Designing a nanobody against a Streptomyces isomerase

The target is an isomerase from Streptomyces, possibly one domain of the full protein. The site is mostly helical, taking in the target's Q27, D31 and a stretch from E82 to A90, along with the adjoining loop and a strand.

Target sequence: MPLITVDHSAGLDERLDHDGLAGAVHQACVDKVAARIPACKTTFRSAGENVVGDGAEPVQVLHVEIALLAGRTEEAKAALAETVLGLLPAHIQDPAGVHLSVEVRDLDPAYRSAIA

Starting nanobody: EVQLVESGGGLVQPGGSLRLSCAASGVTSSVPYVGWFRQAPGKGREFVATHLGTGPDVRTNYADSVKGRFTISRDNAGNSVYLQMNSLRAEDTAVYYCLFFIARPGSPGEYNHYWGQGTQVTVSS

The predicted pose of the binder on its target:
């Protein structure tokens, strides 16, 4: 049910602890929004190019989107986002200067899923 | 303006203890995250410990290499964070940095992050 996407600068390709980050985010979903571990799915996407601000300095970015089935309170979603934001530095080698963001959103009511 | 002041580093023998402190001044908004990182010569900064949240829902987490030996704690009233380091080993030798996320006033959901200047810990016989 939680669909998690980690979009990040290519400069982080060798600096991320993928398994550790995904595991920490999955556990945060269990703790904050009552997800179940087998339902959590994380995909990592490496961007080839990014520009931050006026583009004067190379800046690495990492954005986490967490999509949930609707029904959680705004307070629970905010708590999940804040918790995940705080977890991210632990899973990045040399995290100083990396721009981090987290968004929690509801899946559209027309969402459907299956295991083939 | 926010300023972080780290202290408590030094030279210690293996098996010894140190207590690191990081005090924040100028803080006018919430601080949901404080943590400690360290950097050995020739390596990147690596995670040591975090203290997530405020009030009754506080969570702490530790790198496997320090679990059971290090304890992070926090002074609710003073915006200070501490790292009690016991049973120190040569591999704990590094510059230790604190990291604060502080909510940006007037910008819901946005945080400024602040790193301390670092304090040297050297474990040598």
């Amino acid at each position: 049910m939680p669909l998690i996407t980690v979009d990040h600068s290519a400069g982080l390709d060798e600096r991320l602890d993928h398994d550790g980050l995904a595991g920490a985010v999955h556990q945060a979903c269990v703790d904050k929004v009552a997800a179940r571990i087998p339902a959590c799915k994380t995909t990592f996407r490496s961007a080839g190019e990014n520009v931050v601000g006026d583009g004067a300095e190379p800046v690495q970015v990492l954005h986490v989107e967490i999509a949930l089935l609707a029904g959680r309170t705004e307070e629970a979603k905010a708590a999940l986002a804040e918790t995940v934001l705080g977890l991210l530095p632990a899973h990045i080698q040399d995290p100083a200067g990396v721009h981090l963001s987290v968004e929690v959103r509801d899946l559209d009511p027309a969402y459907r899923s299956a295991i083939a | 303006e926010v300023q972080l002041v780290e202290s408590g580093g030094g030279l210690v023998q293996p098996g010894g203890s140190l207590r690191l402190s990081c005090a924040a001044s100028g803080v006018t908004s919430s601080v949901p995250y404080v943590g400690w990182f360290r950097q050995a010569p020739g390596k990147g900064r690596e995670f040591v410990a975090t203290h997530l949240g405020t009030g009754p829902d506080v969570r702490t987490n530790y790198a496997d290499s320090v679990k059971g030996r290090f304890t992070i704690s926090r002074d609710n009233a003073g915006n200070s964070v501490y790292l009690q380091m016991n049973s120190l080993r040569a591999e704990d030798t590094a510059v230790y940095y604190c990291l604060f996320f502080i909510a940006r006033p007037g910008s819901p959901g946005e945080y400024n992050h602040y790193w301390g200047q670092g304090t040297q810990v050297t474990v040598s016989s």

Residues are numbered sequentially along each chain, not by an antibody scheme. Every structure and binding effect described here is a computed prediction, not a measurement. Each trial makes a substitution in the incumbent, the best design so far, and is compared with it.

1. What does D57L do in the binder's CDR2? It is predicted to be harmful. D57 has no stable contact with the target, and leucine only grazes the target's K32. Trading an acid for a hydrocarbon beside a lysine may sacrifice a favorable charge for very little packing. The starting design remains the incumbent.

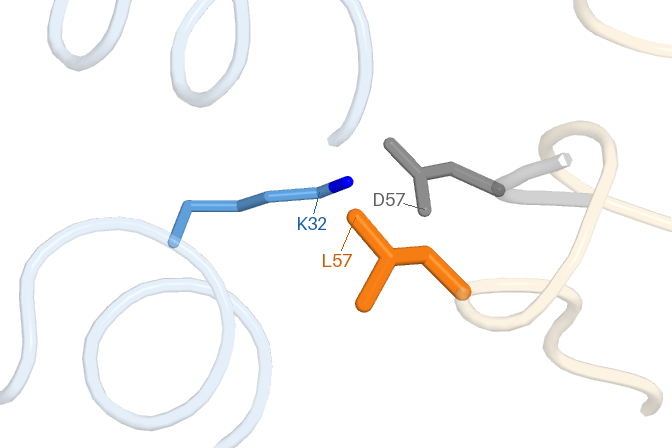
D57L near the target's K32, with the old side chain gray, the new one orange and target residues blue. Only one of the repeated predictions is pictured each time, with dashes for its possible hydrogen bonds; the text follows the consensus of the predictions, so the two can differ.

2. How does F101Y fare in CDR3? It scores below the incumbent. Tyrosine keeps phenylalanine's packing against the target's L85, G86 and P89, and adds a hydrogen bond to the L85 backbone. That bond may not repay the cost of placing a hydroxyl in a nonpolar patch. F101 stays.

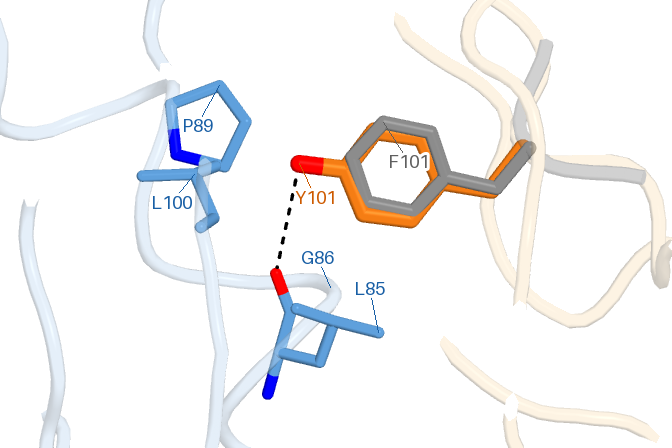
F101Y with the target's L85, G86, P89 and L100.

3. What about the reverse exchange, Y111F, elsewhere in CDR3? This is predicted to be harmless, though no improvement. The hydrogen bond to the target's E82 goes, while the ring still lies against E82 and L85. The hydroxyl therefore seems dispensable. The incumbent keeps Y111.

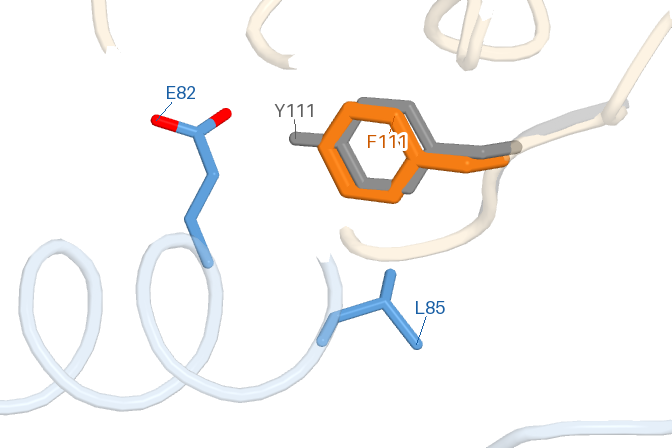
Y111F with the target's E82 and L85.

4. Does L99I make a difference in CDR3? Yes, the modelled interface deteriorates. Leucine rests on the target's P89, and isoleucine loses that contact, although the binder's Y33 gains a hydrogen bond to the target's G86 backbone. Branching closer to the main chain probably gives the wrong shape to meet the proline. L99 is retained.

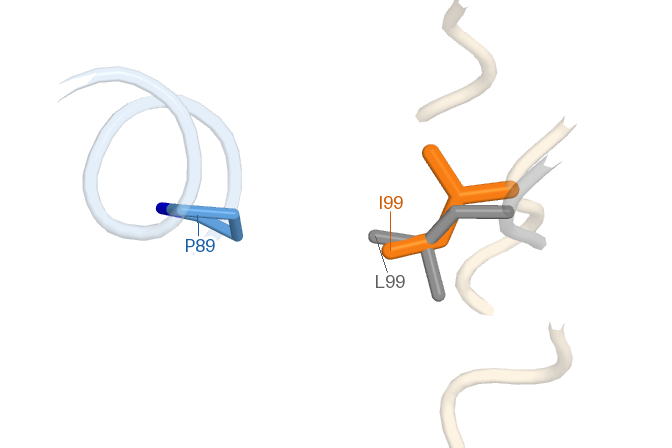
L99I beside the target's P89.

5. What happens with Y111V? The variant scores below the incumbent and is dropped. Valine still reaches the target's L85 but not E82, and the binder's P32 loses its hold on E82 as well. Together with trial 3, this suggests that position 111 needs the reach of a ring more than a hydrogen bond.

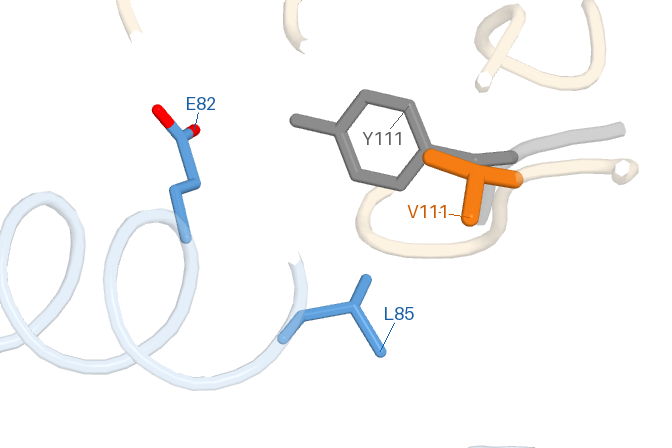
Y111V with the target's E82 and L85.

6. How does CDR1 respond to Y33F? The modelled interface improves, and this design becomes the incumbent. Both rings sit against the target's G86, so the contacts do not explain the gain. Glycine leaves an open patch on the helix, which may be easier to cover without a hydroxyl.

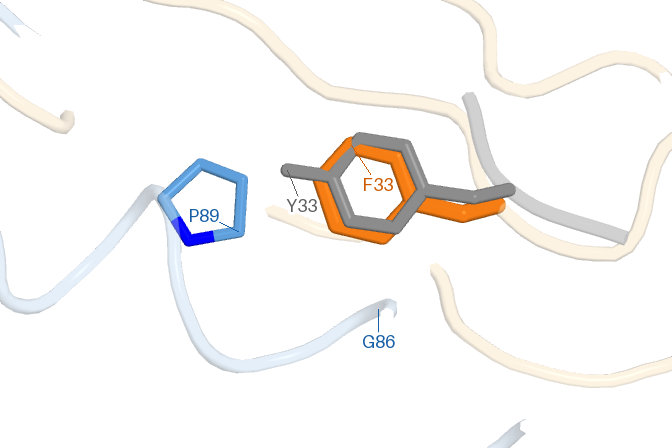
Y33F with the target's G86 and P89.

7. What is the effect of L52Y in CDR2? It is predicted to be harmful, so L52 stays. Leucine lies against the target's T83 and G86. Tyrosine packs against T83 and hydrogen-bonds to it, but gives up G86. The bigger, stiffer side chain may fit this part of the helix less well.

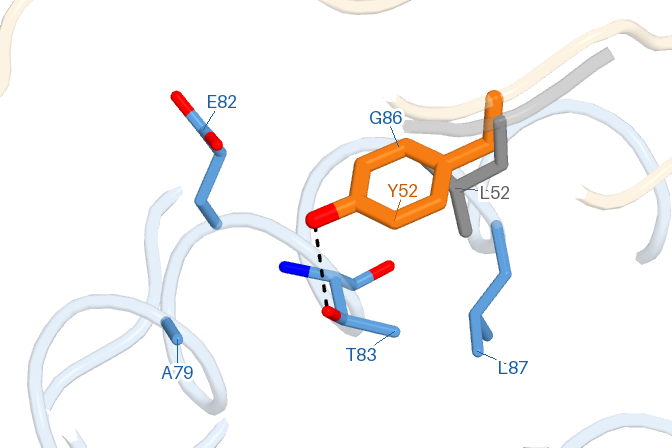
L52Y with the target's A79, E82, T83, G86 and L87.

8. Where does R59V, also in CDR2, leave the design? It scores about level with the incumbent, which is kept. Arginine leans on the target's Q27 and forms a salt bridge with D31, whereas valine makes no lasting contact. The bridge apparently contributes little, as is common for charge pairs exposed to water.

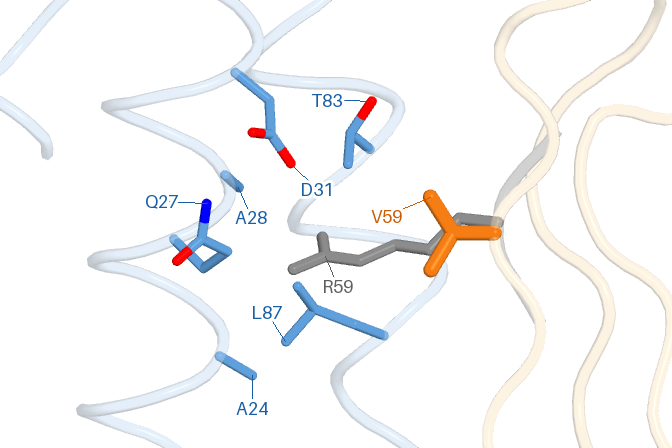
R59V with nearby target residues, including Q27 and D31.

9. What comes of H113F in CDR3? It is predicted to be helpful and joins Y33F in the incumbent. Histidine only brushes the target's V98, while phenylalanine settles against G86, P89 and L100, a nonpolar surface that probably suits it. Neighbors shift too: the binder's F33 picks up the target's L87, its F101 trades P89 for E82, and its L52 leaves G86.

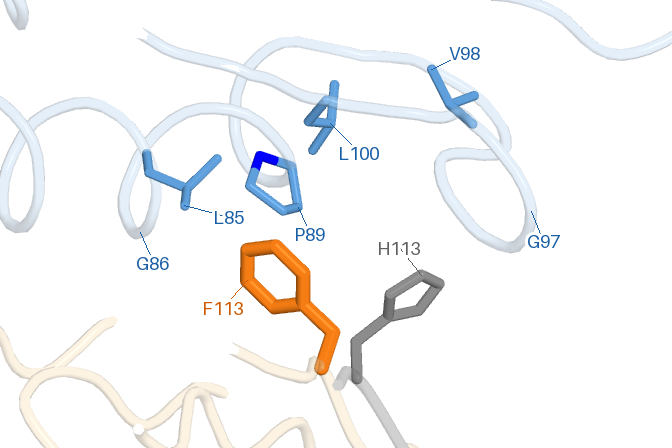
H113F with nearby target residues, including G86, P89, V98 and L100.

10. Does D57E change the picture in CDR2? The modelled interface holds steady. Aspartate just skims the target's K32, while the longer glutamate forms a salt bridge with it and packs against D31. Either acid does better here than leucine is predicted to, but completing the bridge brings no clear gain. D57 remains.

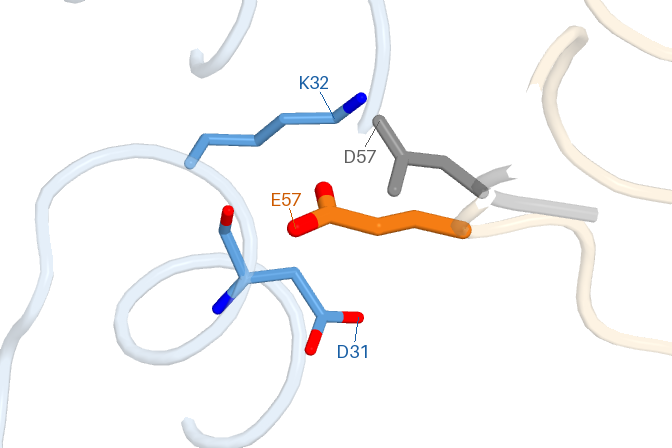
D57E with the target's D31 and K32.

11. How does F33H compare in CDR1? It scores about the same, and F33 stays. Phenylalanine now touches the target's T83, G86 and L87, and histidine keeps only G86. Elsewhere, the binder's R45 gains a backbone hydrogen bond to the target's Q93. The broader footprint at position 33 does not appear essential.

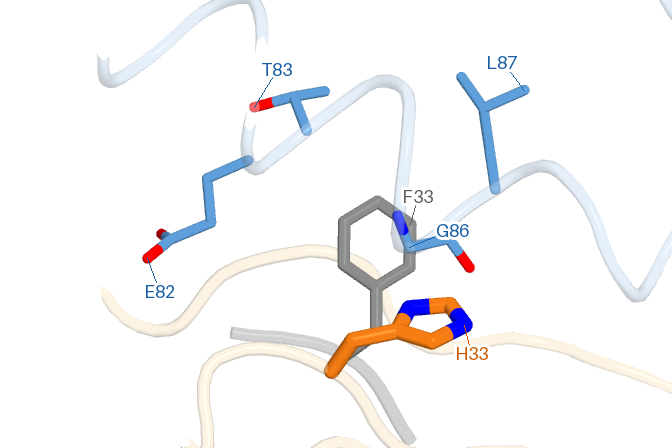
F33H with the target's E82, T83, G86 and L87.

12. What does T54S do in CDR2? It is predicted to be harmless, with no gain to carry forward. Neither side chain engages the target steadily, so removing a methyl group has little to disturb. The bond from the binder's R45 to the target's Q93 appears again, without an evident benefit.

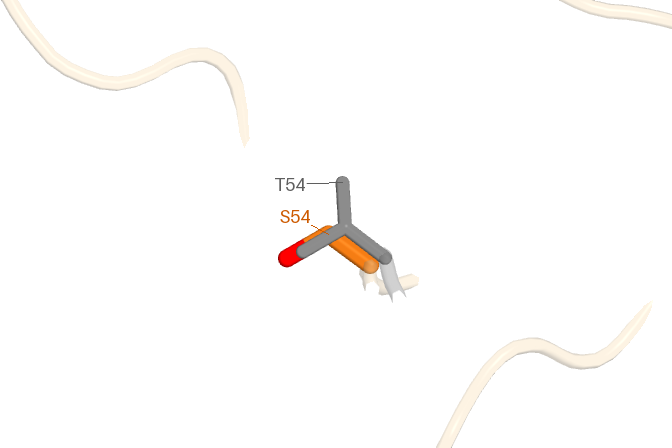
T54S, with no target residue close enough to be drawn.

13. What follows from P32D in CDR1? The modelled interface deteriorates. Proline packs against the target's E82, and aspartate makes no stable contact. Repulsion between the two acids is a plausible cause, as is the loss of proline's restraint on the loop. P32 is kept.

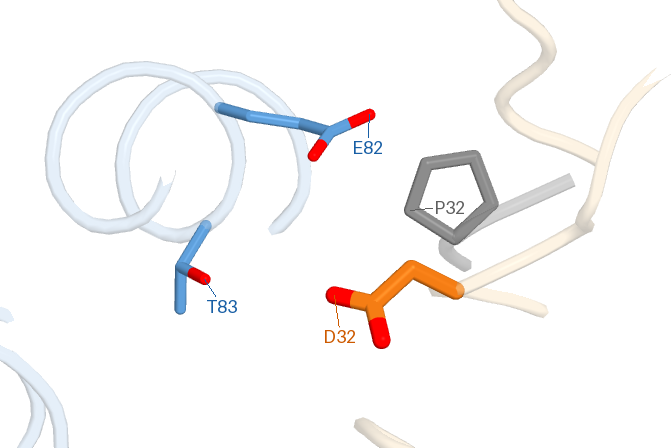
P32D with the target's E82 and T83.

14. How does CDR3 take F101N? The design scores below the incumbent. Phenylalanine covers the target's E82, L85 and G86, but asparagine only glances off the last two. New packing by the binder's L52 on L87 and F113 on L85 does not compensate. With trial 2, this points to a large, fully nonpolar side chain, and F101 stays.

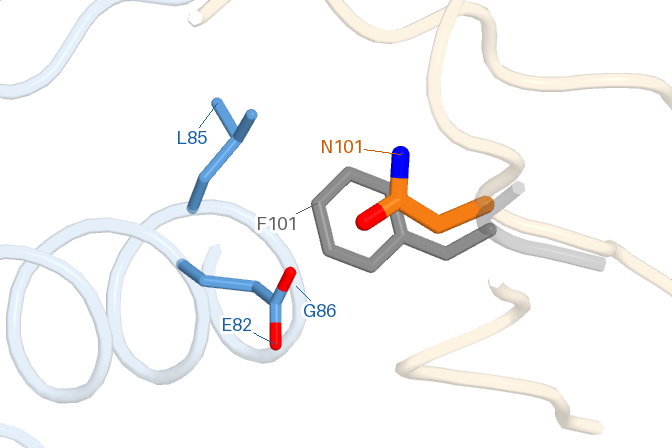
F101N with the target's E82, L85 and G86.

15. What about F33L in CDR1? Leucine is predicted to be helpful and enters the incumbent. It keeps the contact with the target's G86 while giving up T83 and L87, so added packing cannot explain the result. A compact nonpolar side chain may simply sit more comfortably over the glycine than any of the rings tried.

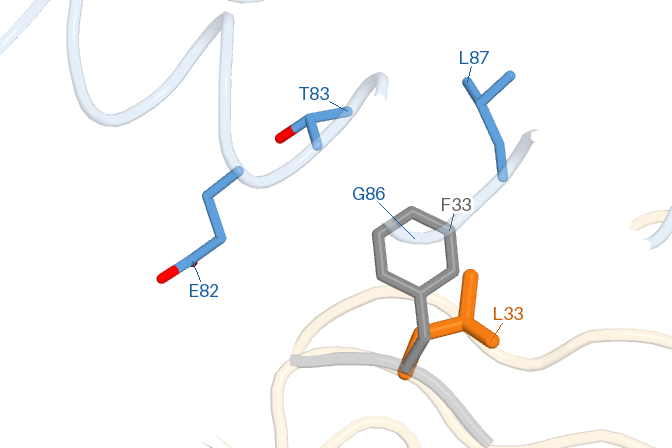
F33L with the target's E82, T83, G86 and L87.

16. What does L52E do in CDR2? The modelled interface is essentially no better or worse. Leucine's packing on the target's T83 gives way to a hydrogen bond, and the binder's R59 loses contact with the target's Q27. This position seems to tolerate a flexible polar side chain better than tyrosine's ring. L52 stays.

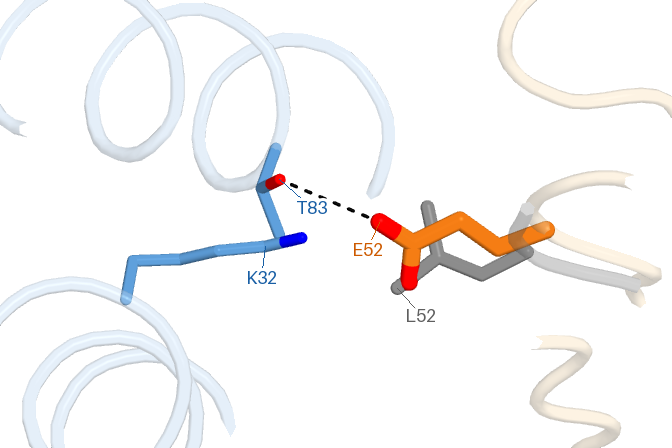
L52E with the target's K32 and T83.

The best design carries Y33L/H113F, with position 33 reached by way of phenylalanine. It scores far above the starting nanobody, and its interface is predicted with confidence.

Final nanobody: EVQLVESGGGLVQPGGSLRLSCAASGVTSSVPLVGWFRQAPGKGREFVATHLGTGPDVRTNYADSVKGRFTISRDNAGNSVYLQMNSLRAEDTAVYYCLFFIARPGSPGEYNFYWGQGTQVTVSS

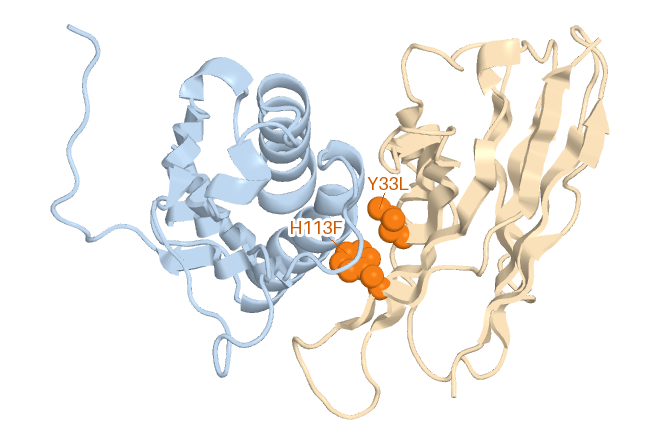
The final complex, with the target pale blue, the binder pale orange and the side chains changed from the start as orange spheres.

For this target, the predictions favor well-shaped, largely nonpolar cover for the helix from E82 to P89. On the binder, that means phenylalanine at 101 over E82, L85 and G86, and at 113 over G86, P89 and L100. It also means leucine at 33 on G86, leucine at 99 on P89, proline at 32 on E82, and an aromatic ring at 111 across E82 and L85.

The binder's framework completes the modelled interface, though it was not varied. F37, F47 and W115 between them cover the target's P89, A90, P95 and A96, and the binder's R45 pairs backbones with the target's D94. CDR2 is more forgiving, accepting leucine or glutamate at 52, serine or threonine at 54, either acid at 57, and arginine or valine at 59.

The predictions argue against polar groups at binder position 101, valine at 111, isoleucine at 99, aspartate at 32, tyrosine at 33 or 52, and leucine at 57. They also give little reason to chase extra hydrogen bonds or salt bridges, since no trial that added one scored above its incumbent.